The target is a FAS1 domain-containing protein from Ciona intestinalis.

Target sequence: MQRILDGDGDFTFFAPSNAAFERIPRHVRNRLFRKRQLLTRVIRFHLISGFSCSDKLQQRSYRHRTHLGGSVFTCPKKRGIFLGRKRKRLRAKVTESDIEASNGVIHAINNLLLPRKFKLLH

Starting nanobody, numbered sequentially along the chain: QVQLVESGGGSVQAGGSLRLSCAASGNTDFILSMGWFRQGPGKEREGVASIFLVVGLTYYTDSVKGRFTISQDNAKNTIYLQMNSLKPEDTAMYFCAGVGGLEVRPLNLGAMDYWGRGTQVTVSS

Folding the sequences together gives this model.
């Protein structure tokens, strides 16, 4: 009745660490934190529906639709799970996986993923 | 300058309920995680519940799961802690805390940048 019959409810969040925010140029970081709506959209780009633990993500590459729209890709490699906005450009790495929340799972990542729309909204 | 102000504490009998509020003011645009911590008599401060404000992910320490619920206002300047089925062991000073930026570890005491002054919750037998 619960998960088998209904099939949804939980979230997976690829959370950029504070170190990930420090890796972007200061003027970009400052603009991002000055506009709450922009920050919210960027954060939603790191949020996908469903409960994707590291065991699942290590099995193969996936294309995930984000809560902002568009997609992020995850790709397992020998050195860990990598992700990015494009399959051929995986700029972020999971640095800590499977941080459990009550309604989802969190994976820390070492780089911020900026949606294409962020640049056009400058 | 961020100011966090808790309210809603008080005294109740075991089995009762209380709802705590934490209103944030000042430069709150950078706060993406908030939570509740508590310190009982003679004990160290411990995490109770936290929420990622933008995404709505929540975490609870084991001793409060199923009894406490953290939530946020649509305006995102206030979080709440609904405390049901209260026990004498829940007696503590309850503190609201927030992180400037994004903290990936829920209930990480050492990562909190802003603290309220606390509100007392007392649960009698």
């Amino acid at each position: 009745m619960q998960r088998i019959l209904d099939g949804d409810g939980d979230f997976t969040f690829f959370a950029p660490s504070n170190a990930a925010f420090e890796r972007i140029p200061r003027h970009v970081r400052n603009r991002l934190f000055r506009k709450r709506q922009l920050l919210t959209r960027v954060i939603r780009f790191h949020l996908i529906s469903g409960f994707s633990c590291s065991d699942k993500l290590q099995q193969r590459s996936y294309r995930h639709r984000t809560h902002l729209g568009g997609s992020v890709f995850t790709c397992p490699k020998k050195r860990g799970i990598f992700l990015g906005r494009k399959r051929k450009r995986l700029r972020a790495k999971v640095t800590e996986s499977d941080i459990e929340a009550s309604n989802g799972v969190i994976h820390a990542i070492n780089n911020l993923l900026l949606p294409r729309k962020f640049k056009l909204l400058h | 300058q961020v100011q966090l102000v808790e309210s809603g504490g008080g005294s109740v009998q075991a089995g009762g309920s209380l709802r705590l509020s934490c209103a944030a003011s000042g430069n709150t645009d950078f706060i993406l995680s908030m939570g509740w911590f508590r310190q009982g008599p003679g004990k160290e401060r411990e995490g109770v519940a936290s929420i990622f404000l933008v995404v709505g992910l929540t975490y609870y320490t084991d001793s409060v799961k199923g009894r406490f619920t953290i939530s946020q206002d649509n305006a995102k300047n206030t979080i709440y802690l609904q405390m049901n089925s209260l026990k004498p062991e829940d007696t503590a000073m309850y503190f609201c805390a927030g992180v400037g930026g994004l903290e990936v570890r829920p209930l990480n005491l050492g990562a909190m940048d802003y603290w309220g002054r606390g509100t007392q919750v007392t649960v009698s037998s």

All structures and binding outcomes here come from computation, not measurement.

What does V54L, in the binder's CDR2, do in the first round? Predicted binding is essentially unchanged. Val54 rests on the target's helical residues Thr40 and Ile43. Leucine keeps Ile43 and trades Thr40 for Met1, Arg36 and Leu39, suggesting that this surface has room for a longer side chain but does not reward it. The starting design remains the current lead.

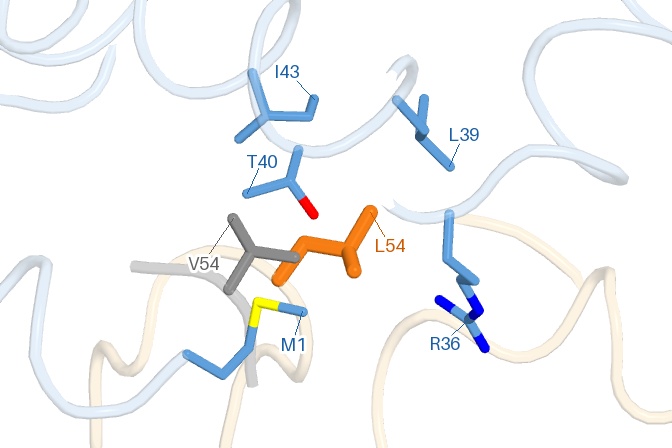
V54L beside target Met1, Arg36, Leu39, Thr40 and Ile43, with the old side chain gray, the new one orange and target residues blue. Throughout, dashed lines are the polar contacts of just the one model drawn; the text goes by what most predictions agree on, which may be fewer bonds.

How does L57T, also in CDR2, compare with the current lead? It reduces predicted binding. Leu57 nestles against the target's Phe13, Ala101, Asn103, Gly104 and Ile106, whereas threonine only grazes Phe11, Ala101 and Asn103. The backbone of binder Thr58 also loses its hydrogen bond to target Asn103. Threonine seems too short and polar for this largely hydrophobic patch, so leucine stays.

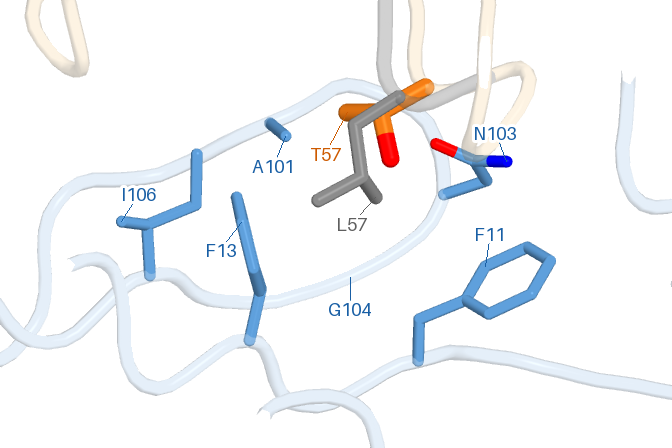
L57T with target Phe11, Phe13, Ala101, Asn103, Gly104 and Ile106.

What happens when F30T/L53W alters CDR1 and CDR2 together? Predicted binding is reduced, and neither replacement is kept. Thr30 still touches the target's Phe33, though with much less surface to offer than phenylalanine. Trp53 lies against target Arg36, which Leu53 hardly reaches. Losing the aromatic ring at 30 may be costly, but this round cannot separate the two effects.

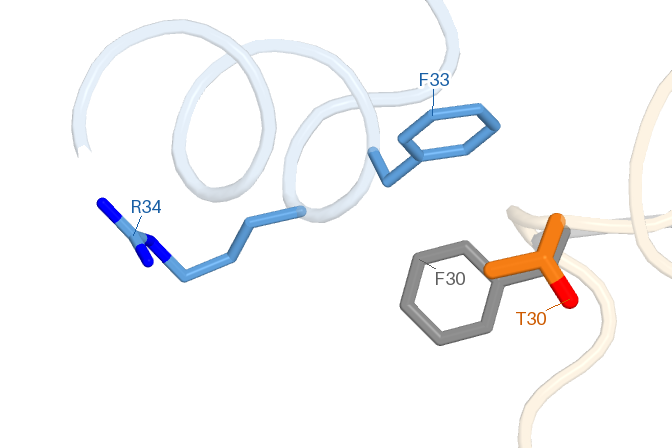
F30T with target Phe33 and Arg34.

How does the CDR2 replacement L57Q fare? Predicted binding is sharply reduced, and the current lead stands. The complex cannot be modelled with confidence, so glutamine's contacts are unknown. A plausible reading is that its polar amide is a poor substitute for leucine against the target's Phe13 and Ile106.

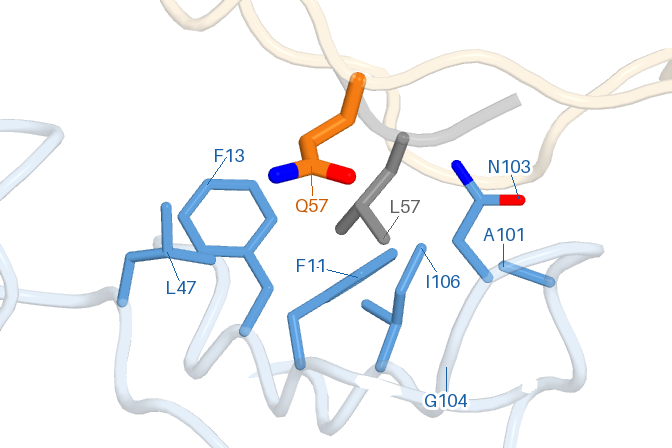
L57Q with target Phe11, Phe13, Leu47, Ala101, Asn103, Gly104 and Ile106.

What comes of Y59L, further along CDR2? Predicted binding is improved. Tyr59 only brushes the target's Glu100 and Ser102, while leucine settles onto Ala101, a strand residue that binder Leu57 also touches. The replacement probably extends the hydrophobic contact there. This design becomes the current lead.

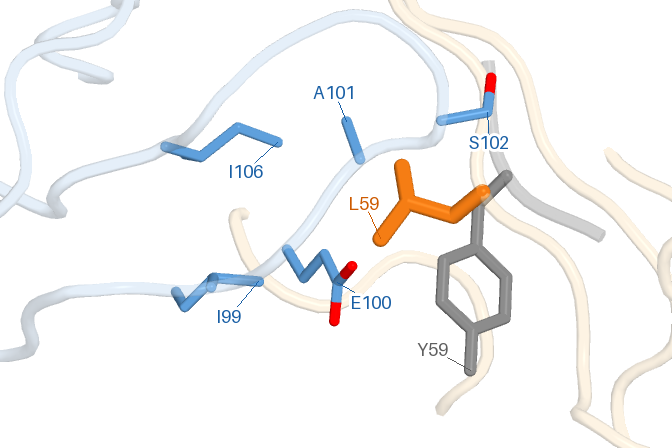
Y59L with target Ile99, Glu100, Ala101, Ser102 and Ile106.

What does V54L do with Leu59 now in the binder? It leaves predicted binding about the same. Leucine retains valine's contacts with the target's Thr40 and Ile43 and adds Leu39. Either aliphatic side chain appears to cover this helix adequately, and Val54 stays.

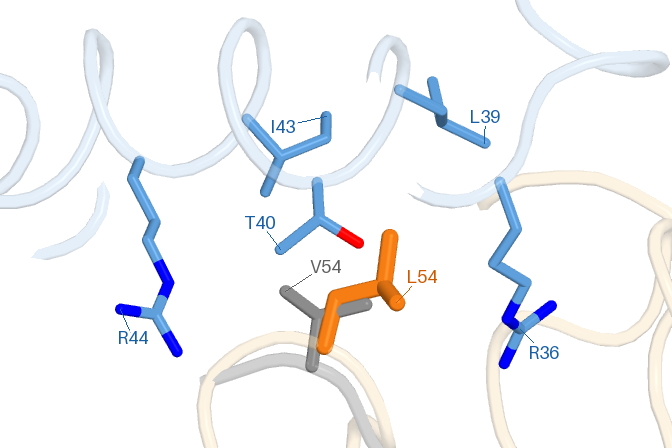
V54L with target Arg36, Leu39, Thr40, Ile43 and Arg44.

How does the complex respond to F30L in CDR1? Predicted binding is reduced, so the replacement is dropped. Both side chains lie against the target's Phe33, and that contact alone does not explain the difference. Taken with the earlier design carrying Thr30, the result suggests that a broad aromatic ring suits Phe33 better than a smaller side chain.

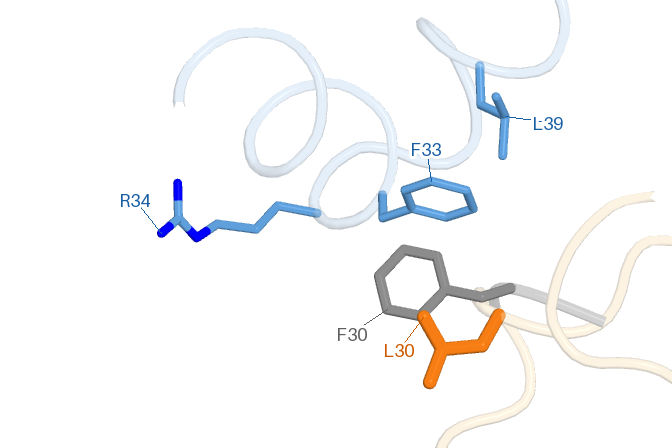
F30L with target Phe33, Arg34 and Leu39.

What is the effect of L57P/T58P in CDR2? The pair greatly reduces predicted binding and is discarded. No reliable bound arrangement emerges. In the current lead, Leu57 covers a patch that includes the target's Phe11, Phe13 and Ile106, while Thr58 hydrogen-bonds to target Ser102 through backbone and side chain, and to Asn103 through its backbone. Proline has no backbone NH and restricts the chain's shape, so both the packing and the bonding are likely to suffer, though neither replacement can be singled out.

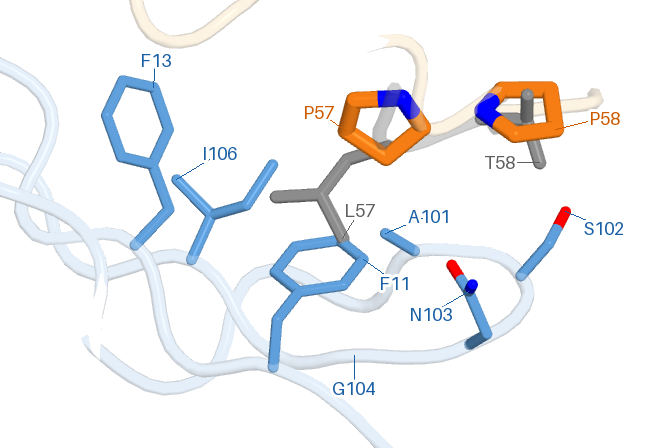
L57P/T58P with target Phe11, Phe13, Ala101, Ser102, Asn103, Gly104 and Ile106.

Where does F52L/R105K, spanning CDR2 and CDR3, leave the design? Predicted binding is reduced by a wide margin. Leu52 keeps the target's Phe13 but loses Ile106. Lys105 preserves the salt bridge to target Glu96 but lacks arginine's packing against Glu96 and Ile99.

Neighbors shift as well: binder Val55, Leu57 and Thr58 lose contacts with target Leu47, Asn103 and Ser102, respectively. New contacts elsewhere, including a salt bridge from binder Lys65 to target Glu100, do not compensate. Either replacement could be responsible, and the current lead keeps Phe52 and Arg105.

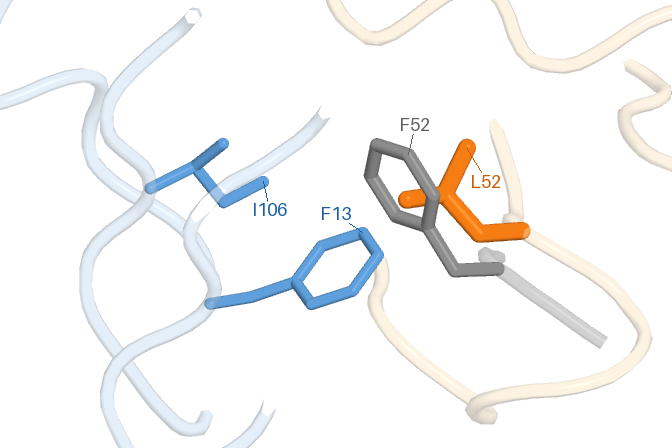
F52L with target Phe13 and Ile106.

What follows from D29N in CDR1? This round improves predicted binding. Asp29 lies against the target's Arg36 and hydrogen-bonds to it through its own backbone. Asparagine keeps that bond and adds side-chain hydrogen bonds to the backbone of target Phe33 and Arg34, at the end of a helix. Its amide can donate to carbonyl oxygens, which a charged aspartate cannot, and this may explain the gain.

Binder Phe30, Leu32 and Leu57 also pick up target Phe21, Ile43 and Gly104, respectively, while binder Leu102 lets go of Phe21. Asn29 joins Leu59 in the current lead.

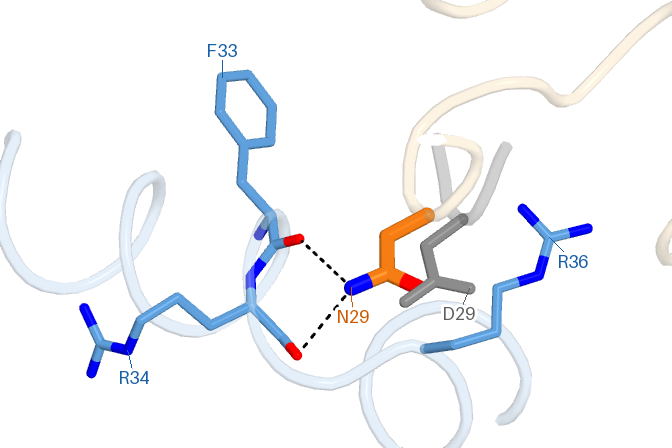
D29N with target Phe33, Arg34 and Arg36.

How does L59F/L102F, in CDR2 and CDR3, measure up? Predicted binding is improved, and both replacements enter the current lead. Phe59 keeps the target's Ala101 and reaches Ile106 too. Leu102 touches target Phe13 and makes a backbone hydrogen bond to Asn18; Phe102 gives up that bond but spans Phe13, Pro16 and Ile43, linking strand and helical residues.

Smaller shifts go both ways, with binder Phe30 trading target Leu39 for Asn18 and binder Val104 leaving target Ala108. The larger rings probably cover hydrophobic surface more fully, but their separate contributions are unknown.

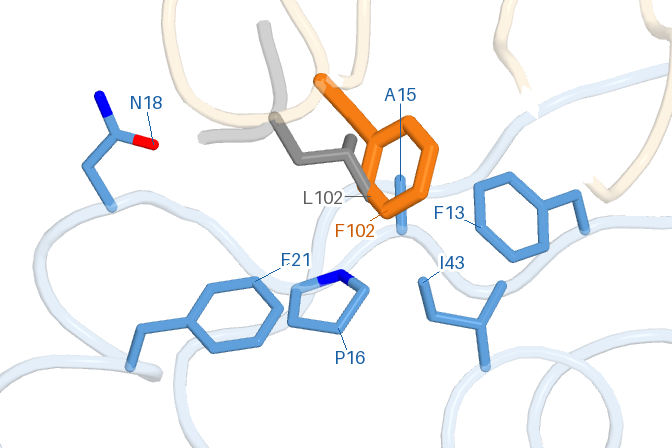
L102F with target Phe13, Ala15, Pro16, Asn18, Phe21 and Ile43.

What does G100N in CDR3 mean for the complex? Predicted binding is effectively unchanged, and the replacement is not adopted. Gly100 scarcely meets the target's Asn18, whereas Asn100 hydrogen-bonds to it through its backbone. Meanwhile, binder Phe30 loses its packing on Asn18, and binder Asn29 its packing on target Arg36, so gains and losses may cancel.

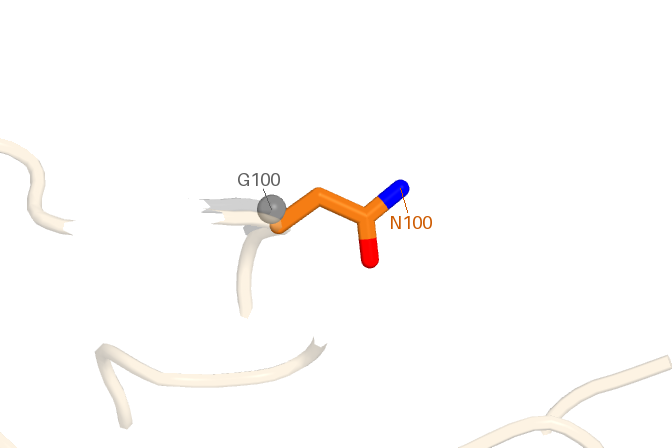
G100N, with no target residue close enough to be drawn.

How does F102R in CDR3 turn out? A large reduction in predicted binding results. Arginine touches the target's Asn18 and makes a backbone hydrogen bond to it, but abandons Phe13, Pro16 and Ile43. Binder Phe30 also loses target Asn18 and Phe21, and binder Leu32 loses Ile43. A charged side chain appears ill suited to this nonpolar site, and the disturbance spreads to CDR1. Phe102 stays.

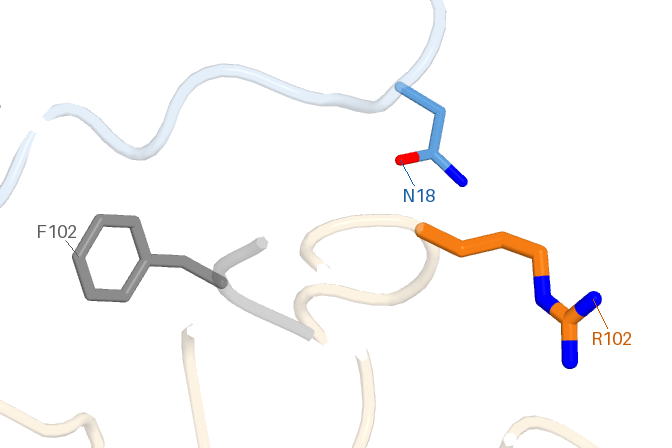
F102R with target Asn18, the old binder laid onto the new pose.

What does G100T in CDR3 bring? Predicted binding stays about level. Like asparagine, threonine makes a backbone hydrogen bond to the target's Asn18, which glycine only skims, while binder Phe30 exchanges Asn18 for target Leu39. This position seems to tolerate small polar side chains without profiting from them, and the current lead keeps Gly100.

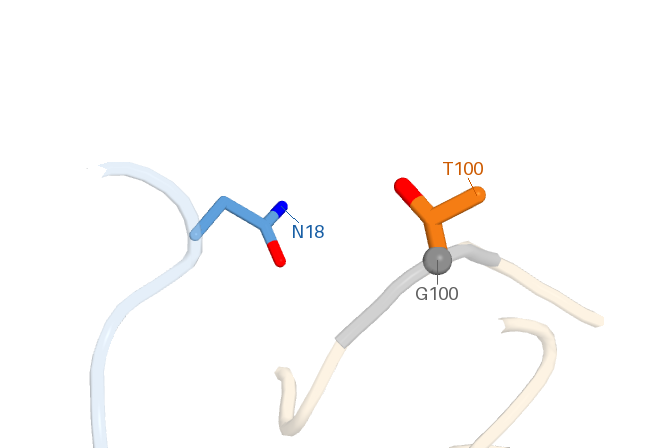
G100T with target Asn18.

What happens with F102V in CDR3? Predicted binding is reduced, so valine is set aside. It makes only glancing contact with the target's Ala15, Pro16, Asn18 and Phe21, in place of phenylalanine's packing on Phe13, Pro16 and Ile43. Binder Phe30 again loses Asn18. Valine is nonpolar but probably too short, so the site appears to need size as well as hydrophobicity.

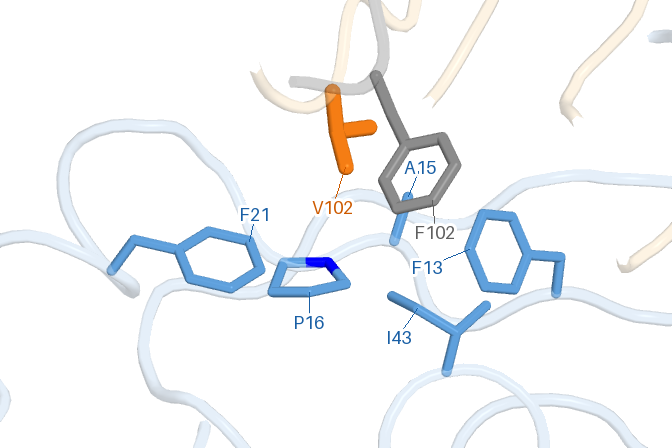
F102V with target Phe13, Ala15, Pro16, Phe21 and Ile43.

The best design overall carries D29N/Y59F/L102F. Its interface is modelled with confidence, and its predicted binding is greatly improved over the starting nanobody.

Final sequence: QVQLVESGGGSVQAGGSLRLSCAASGNTNFILSMGWFRQGPGKEREGVASIFLVVGLTFYTDSVKGRFTISQDNAKNTIYLQMNSLKPEDTAMYFCAGVGGFEVRPLNLGAMDYWGRGTQVTVSS

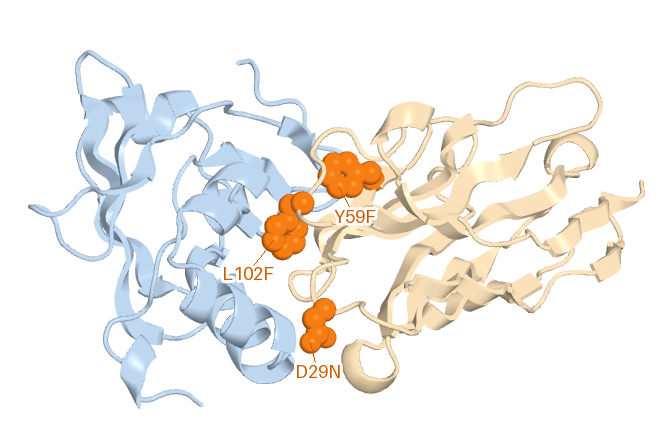
The whole final complex, with the target pale blue, the binder pale orange and side chains that differ from the start as orange spheres.

The predictions favor a binder that covers the target's hydrophobic strands and neighboring helices with substantial nonpolar side chains. Binder Leu57 belongs against target Phe13 and Ile106, Phe102 across Phe13, Pro16 and Ile43, and Phe30 beside Phe33. Position 59 favors a nonpolar residue on target Ala101: leucine helps alone, and phenylalanine appears in the best design alongside Phe102. Binder Leu32, Phe52 and Val55 complete this cover.

The favored polar contacts are binder Asn29 with the backbone of target Phe33 and Arg34, binder Gly56 and Thr58 with the target's Ser102–Asn103 loop, and binder Arg105 with target Glu96, although only position 29 is tested alone. Binder positions 54 and 100 accept the replacements tried without predicted benefit. The predictions argue against polar side chains at 57, a charged or small one at 102, a smaller one at 30, paired prolines at 57 and 58, and shrinking Phe52 and Arg105 together.